Scientist: The nanobody settles on a mostly helical surface of its target, where acidic side chains sit among small polar and greasy ones, with a short loop at the edge. The target is the SMI1-KNR4 cell-wall protein from Eubacteriales, possibly just one domain of it. These are the two starting sequences, each numbered straight along its chain.
Target: MNKEIMKLTQTMKYNSFSSEETIKSVELEIDMIFPTQYREFMLETNGAEGNIGQNSYLAIWSIEEIVSLNIDGKVEEFTPELVQFASDGGGMAYAFDKRDKEISIVAIPDDSIHIEDAEFLGKTFQEFLQYLYDTE
Starting nanobody: QVQLQESGGGLVQAGGSLRLSCAASGSISRIVLMGWYRQAPGKQREFVAISLIKTISYAGSVKGRFTISRDNAKNTVYLQMNSLEPEDTAVYYCNVVDGGTSYWGQGTQVTVSA

The two are predicted to dock like this:
């Protein structure tokens, strides 16, 4: 992972590492290529959980859990434009948004069934982390 | 809570075969991912094979020699290991994801003698 992402996540607890093969298997299953910065982060950490910045909590799910959690959340049924990968632990999910050519990151309430409830947070994984880090 | 029971490990000569099994039981909601990992002494746990809903994948070192399969009615995953090599010697761990929670088996020893 790059040094800025390491700095933004320094207060979080990392999981175990992941493998290239596991990440590729999940990409094939969900029919989406993960953003480069997220992929590099997941190779080293396989997710993380904890405080980010002063006022935010973030749980980035392990790569093995993504498919199951998207099925449980009925994401394909209600918001097929999204692949959820994280949460705030308090009712917000964070998702990759596939609507544009380049994958971006949005927030959506856990109980939402409408894509219109999605809020743009960043064009990259680093921008997303910076947004949460800077949140008051 | 999910419990995993692994079986089928043991000692085998190089070139031989083994079949591992891992049965999941308990409070099962929906098993999406079933897989196998292994750990040799002094090494990190490494990926061997994974079965998702649509996707099956293998580590490069075992591709063509190992076959993962699953019986969803029995909540059981198998690993057929053919053409075993001494480098395959490890503790093999079953991994199951049910309801967004990852569970790991206790491990079964596979030892491949020259």
């Amino acid at each position: 992972m790059n040094k800025e992402i390491m700095k933004l996540t320094q207060t979080m607890k990392y999981n175990s590492f992941s493998s290239e093969e596991t990440i590729k298997s999940v990409e094939l299953e969900i029919d989406m290529i993960f953003p480069t910065q997220y992929r590099e982060f997941m190779l080293e950490t396989n997710g993380a959980e904890g405080n980010i910045g002063q006022n935010s909590y973030l749980a980035i799910w392990s790569i093995e859990e993504i498919v199951s959690l998207n099925i449980d959340g009925k994401v394909e049924e209600f918001t097929p434009e999204l692949v959820q990968f994280a949460s705030d632990g308090g009712g917000m999910a964070y998702a990759f948004d596939k609507r544009d050519k380049e994958i971006s990151i949005v927030a959506i309430p856990d109980d939402s069934i409408h894509i219109e409830d999605a809020e743009f947070l960043g064009k990259t994984f680093q921008e997303f982390l910076q947004y949460l880090y800077d949140t008051e | 809570q999910v419990q995993l029971q692994e079986s089928g490990g043991g000692l085998v000569q190089a070139g031989g075969s083994l079949r591992l099994s891992c049965a999941a039981s308990g409070s099962i909601s929906r098993i999406v991912l079933m897989g196998w990992y292994r750990q040799a002494p002094g090494k990190q746990r490494e990926f061997v094979a994974i079965s998702l809903i649509k996707t099956i994948s293998y580590a490069g070192s075992v591709k063509g020699r190992f076959t993962i399969s699953r019986d969803n009615a029995k909540n059981t995953v198998y690993l057929q290991m053919n053409s075993l090599e001494p480098e395959d010697t490890a503790v093999y761990y079953c991994n199951v994801v049910d309801g967004g929670t990852s569970y790991w088996g206790q491990g079964t020893q596979v030892t491949v003698s020259a």
What holds the two together at the outset?

Colleague: Keep in mind that everything here is computed: the complexes are models, and the binding outcomes are predictions drawn from them, not measurements. In the starting model, the binder's CDR2 does much of the work. L52 rests against the target's S25, V26, E29 and V67, while I53, K54 and T55 all hydrogen-bond to E29. From CDR1, V32 reaches V67, S68 and I71. From CDR3, V97 lies against E64 and E65, and G100 makes a backbone hydrogen bond to S68. The framework residues Q44 and F47 touch F17 and E21.

Scientist: Start in the middle of CDR2. Does L52I leave the binder binding the target better or worse than the starting design?

Colleague: Better, by prediction, so I52 is carried forward. L52 touches the target's S25, V26, E29 and V67; I52 keeps all of those but V26. K54 also loses its side-chain hydrogen bond to the backbone of E29. Isoleucine is as greasy as leucine and about the same size, which may be why the site accepts it, but the listed contacts don't explain a gain.

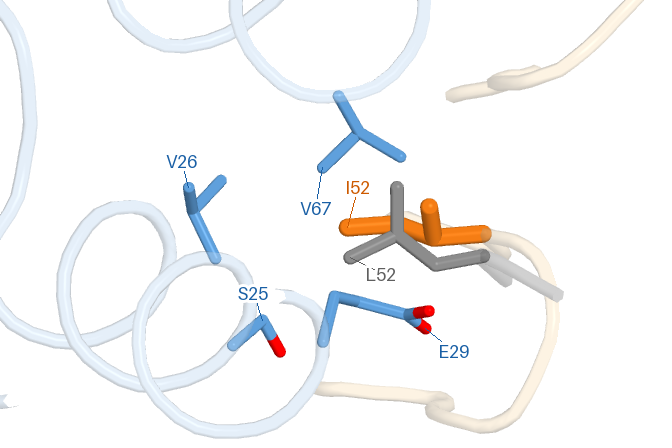
Close-up of L52I, with the old side chain in gray, the new one in orange and the target's S25, V26, E29 and V67 in blue. Dashes in these pictures mark polar contacts in a single prediction; the description keeps to bonds found in a majority of the models.

Scientist: Now CDR3, where G99 sits close to the target's S68 and D72 without really engaging them. Would the G99V variant be a stronger or a weaker candidate?

Colleague: Weaker, it seems from the predictions, so G99 stays. V99 does gain a contact with the target's D72, but S102, further along the same loop, no longer rests against E65. A likely reason is that a greasy valine gets little from a charged aspartate, too little to repay what is lost nearby.

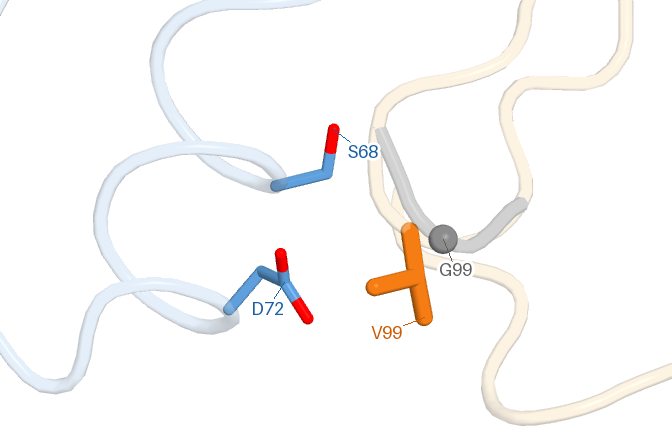
Close-up of G99V beside the target's S68 and D72.

Scientist: Back in CDR2, I50 lies against the target's T22. Does I50T hurt or help binding?

Colleague: It hurts, and the predicted drop is large. The best design so far keeps I50. The new T50 gives up the contact with T22 and makes a hydrogen bond to the target's S25 instead. Threonine is smaller and more polar than isoleucine, so the inference is that greasy bulk matters more here than one added hydrogen bond.

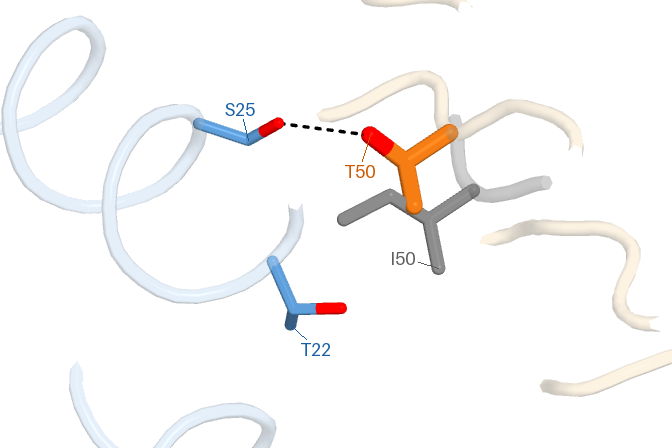
Close-up of I50T near the target's T22 and S25.

Scientist: S102 in CDR3 touches the target's E65 and also makes a backbone hydrogen bond to it. Is binding lost with S102G?

Colleague: Yes, binding is predicted to decline, and S102 is kept. G102 has only a marginal contact with E65, and the hydrogen bond is gone. That bond came from the binder's backbone, which glycine still has, so the loss isn't simply a missing side-chain group. Perhaps the more flexible glycine holds this stretch less firmly in place.

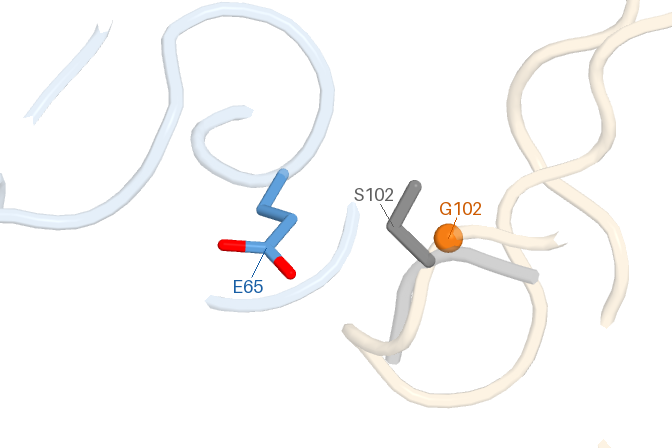
Close-up of S102G beside the target's E65.

Scientist: T55 in CDR2 touches the target's L28 and E29, and hydrogen-bonds to E29 through both its backbone and its side chain. A lysine would put a positive charge near that glutamate. How would you describe the impact of T55K?

Colleague: Negative, most likely, and strongly so; T55 remains. The model doesn't place K55 reliably, so there are no new contacts to read. Opposite charges should attract, but lysine is much longer than threonine, and a compact spot may have no room for it. That is a guess from size alone.

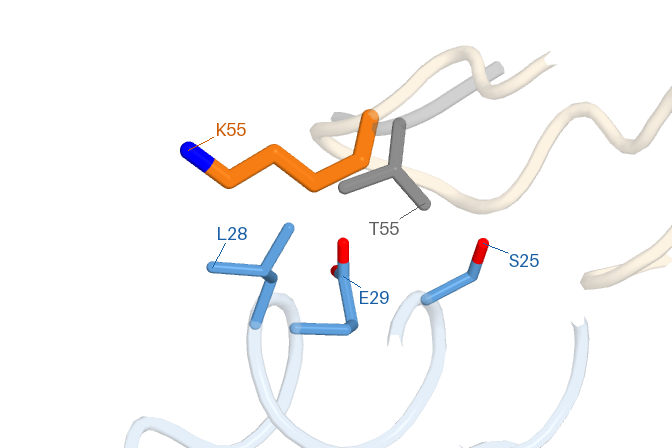
Close-up of T55K around the target's S25, L28 and E29.

Scientist: Two positions along, S57 hydrogen-bonds to the target's S25. Does S57G make the binder better or worse than the best design so far?

Colleague: Neither; predicted binding looks about equal, and S57 stays. G57 has no side chain to make that hydrogen bond and is left with only a glancing contact with S25. Meanwhile T55 picks up a contact with the same serine, which may make up for the loss.

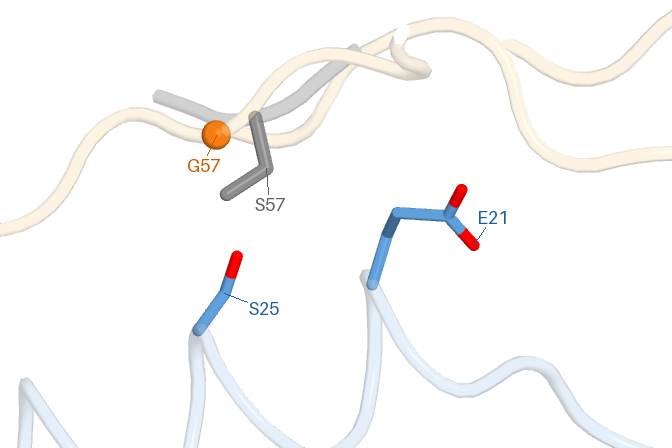
Close-up of S57G beside the target's E21 and S25.

Scientist: Return to I50, this time with a smaller polar side chain. Would I50S be a stronger or a weaker candidate?

Colleague: Weaker, it seems, and by a wide predicted margin, so I50 is retained. The model gives no dependable placement for S50, so its contacts can't be compared with the one I50 makes to the target's T22. The result does match the I50T trial: serine, too, is smaller and more polar than isoleucine.

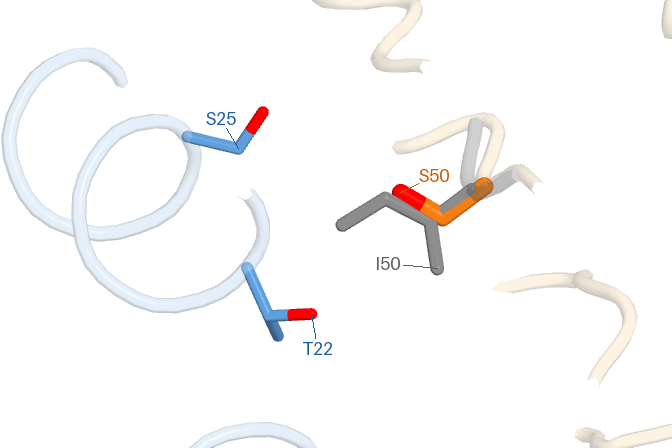
Close-up of I50S, with the variant laid onto the earlier design's pose, near the target's T22 and S25.

Scientist: A59, at the far end of CDR2, only grazes the target's E21. Does A59R hurt or help?

Colleague: Neither, according to the predictions, and A59 is kept. An arginine might be expected to pair with the acidic E21, yet R59 only grazes it as well. With no firm contact made, the extra charge seems to bring nothing measurable in the ranking.

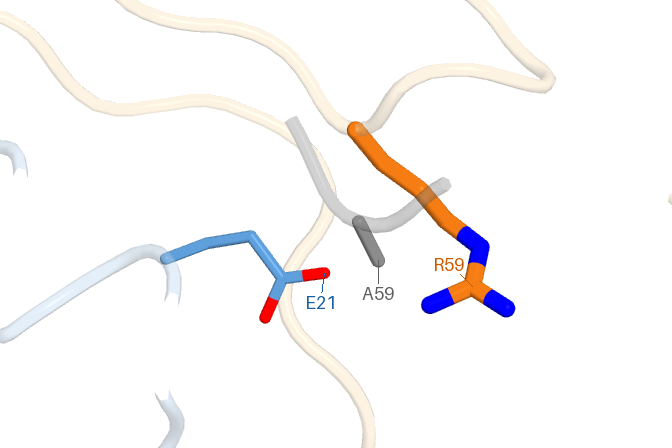
Close-up of A59R near the target's E21.

Scientist: Back to T55, now with a milder replacement. Is binding lost with T55S?

Colleague: No, it is predicted to be preserved, though without a gain, so T55 stays. S55 keeps both hydrogen bonds to the target's E29 and adds one from its side chain to the backbone of S25, which it also touches. It gives up the contact with L28, and S57 gains one with E21. Serine carries the same hydroxyl group as threonine, which probably explains why so much survives.

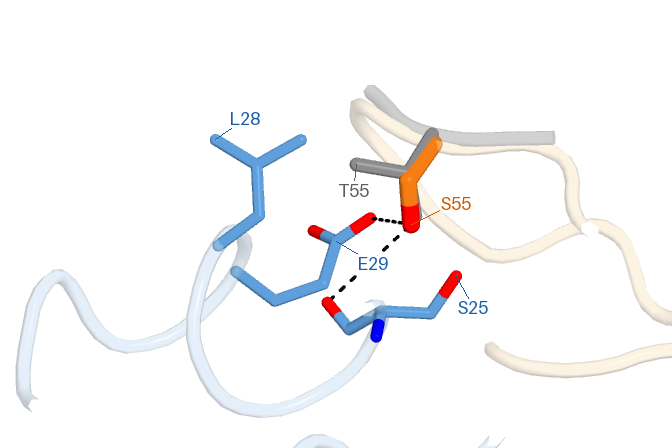
Close-up of T55S beside the target's S25, L28 and E29.

Scientist: I52 came in with the first replacement and touches the target's S25, E29 and V67. What would you expect from I52Y?

Colleague: A negative impact, most likely, and a large one; I52 stays in the best design so far. The model can't settle on a placement for Y52, so no contacts explain the fall directly. Tyrosine is far bulkier than isoleucine and carries a polar hydroxyl, so crowding is a reasonable suspicion.

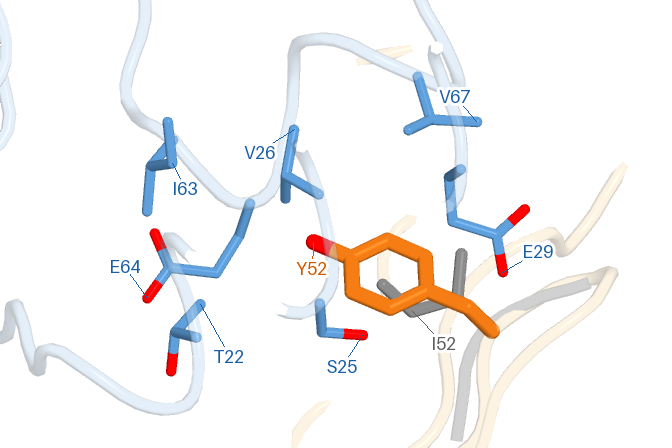
Close-up of I52Y among target residues including S25, V26, E29 and V67.

Scientist: One more at T55: a negative charge this time. Is the binder better or worse with T55E?

Colleague: Worse, by prediction, and T55 is kept. E55 still touches the target's L28 and E29 and keeps its backbone hydrogen bond to E29, but the side-chain hydrogen bond is gone. I53 does gain a contact with E29. The likely trouble is that two negative charges, E55 and the target's E29, now sit close together and repel.

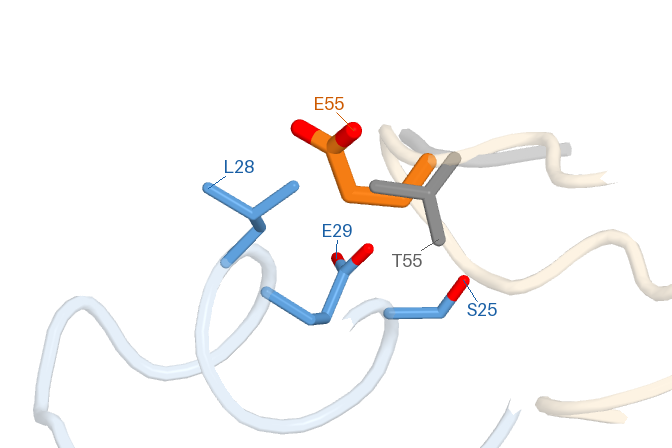
Close-up of T55E beside the target's S25, L28 and E29.

Scientist: Threonine and serine both made I50's spot smaller. What about something larger: would I50Y be stronger or weaker?

Colleague: Weaker, it seems, again with a large predicted drop, so I50 holds its place. Y50 has no reliable modelled position, and the contacts are silent on the cause. Taken with the two earlier trials, though, the result suggests that neither a smaller polar side chain nor a much bulkier aromatic one suits this spot.

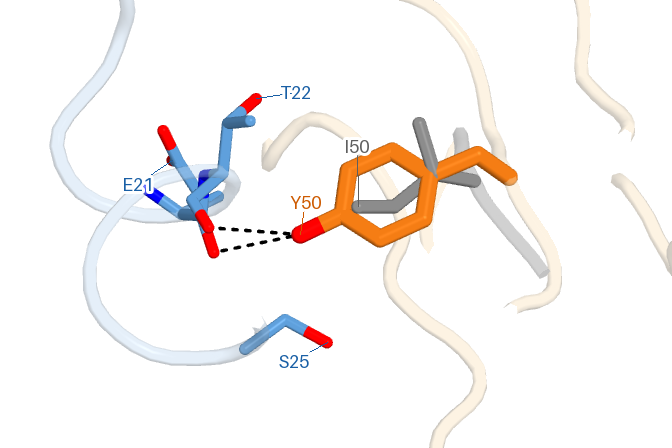
Close-up of I50Y near the target's E21, T22 and S25.

Scientist: In CDR3, G100 makes backbone hydrogen bonds to the target's S68 and D72 in the current model. Does G100L help or hurt?

Colleague: Neither; the predictions rank it about level, and G100 is kept. L100 loses those hydrogen bonds but reaches the target's W61, S68, L69 and D72. Nearby, G99 forms a backbone hydrogen bond to S68, and F47 touches T22. The new greasy contacts probably just offset the lost polar ones.

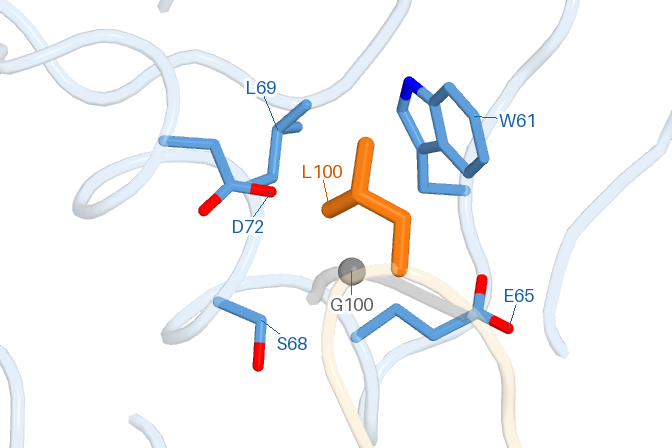
Close-up of G100L among the target's W61, E65, S68, L69 and D72.

Scientist: CDR1 hasn't been touched yet. R30 lies against the target's I71. Is binding lost with R30G?

Colleague: No, it is predicted to be gained, so G30 joins I52 in the best design so far. G30 has no steady contact with the target, while T55 picks up one with S25. A charged arginine is a poor match for greasy I71, so little may be lost by removing it. Why binding should improve, the contacts don't really say.

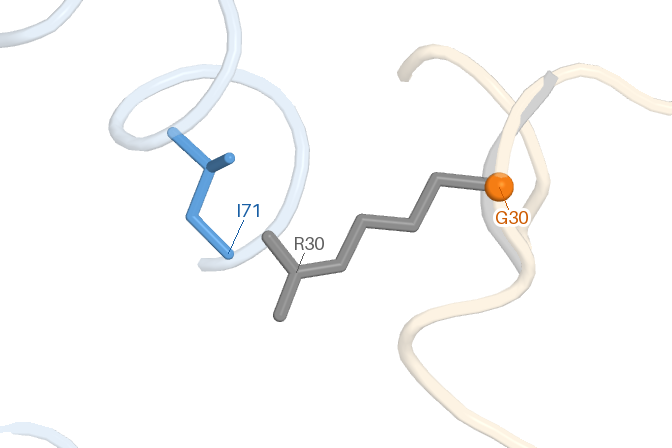
Close-up of R30G beside the target's I71.

Scientist: And V97 in CDR3, which lies against the target's E64 and E65? How would you describe the impact of V97H?

Colleague: Negative, most likely, and large; V97 stays. H97 keeps E64 but loses E65. Other contacts go as well: Y37's hydrogen bond to T22, I52's contact with V26, and S102's backbone hydrogen bond to E65. Histidine is more polar and bulkier than valine, and may disturb the surrounding fit.

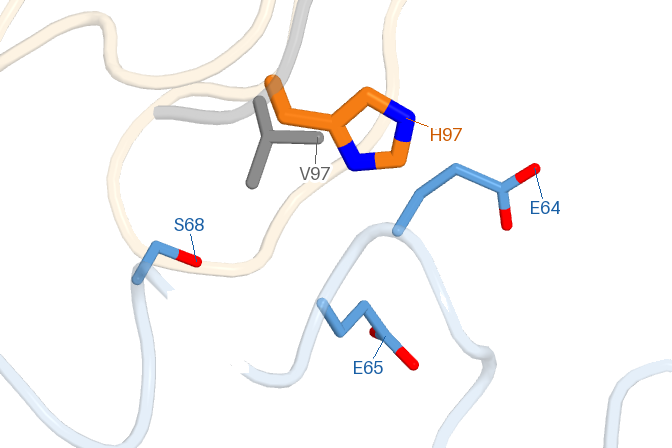
Close-up of V97H near the target's E64, E65 and S68.

Scientist: So where does that leave the overall best?

Colleague: It is the starting nanobody with two replacements, L52I and R30G, and it is predicted to bind far better than the start.
Final nanobody: QVQLQESGGGLVQAGGSLRLSCAASGSISGIVLMGWYRQAPGKQREFVAISIIKTISYAGSVKGRFTISRDNAKNTVYLQMNSLEPEDTAVYYCNVVDGGTSYWGQGTQVTVSA

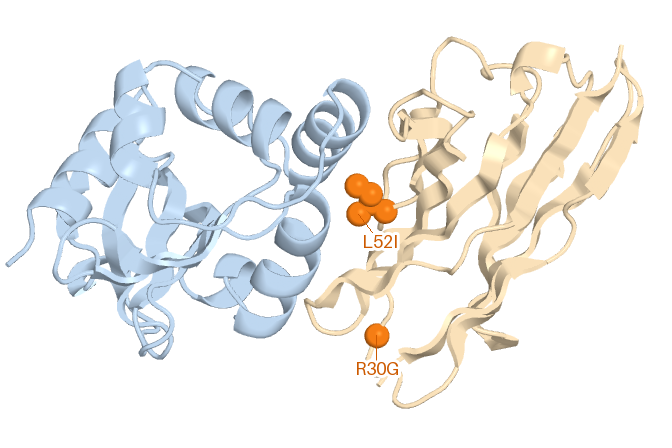
The whole final complex, with the target in pale blue, the binder in pale orange and the side chains that differ from the start as orange spheres.

Scientist: What, then, does this target want from a binder?

Colleague: The predictions favor a compact, greasy core in CDR2. Position 52 does best with isoleucine, against the target's S25, V26, E29 and V67, and tyrosine there is strongly disfavored. Position 50 wants isoleucine; threonine, serine and tyrosine all fall far behind. Position 55 wants a small side chain with a hydroxyl group, threonine or serine, facing E29; glutamate is worse and lysine much worse.

In CDR3, valine at 97 is strongly preferred to histidine beside E64 and E65, serine at 102 is preferred to glycine, and glycine at 99 to valine. Positions 57, 59 and 100 look tolerant of the one replacement tried at each. At position 30, glycine beats arginine, for reasons the contacts leave open.

The broader lesson concerns charge. An acidic surface seems to invite positive side chains, yet K55 is predicted to do badly, R59 changes nothing, and losing R30 goes with a gain. The predictions favor fit over added charge. V32, L33 and K54 also touch the target in the final model, but no replacement tests them, so their importance remains open.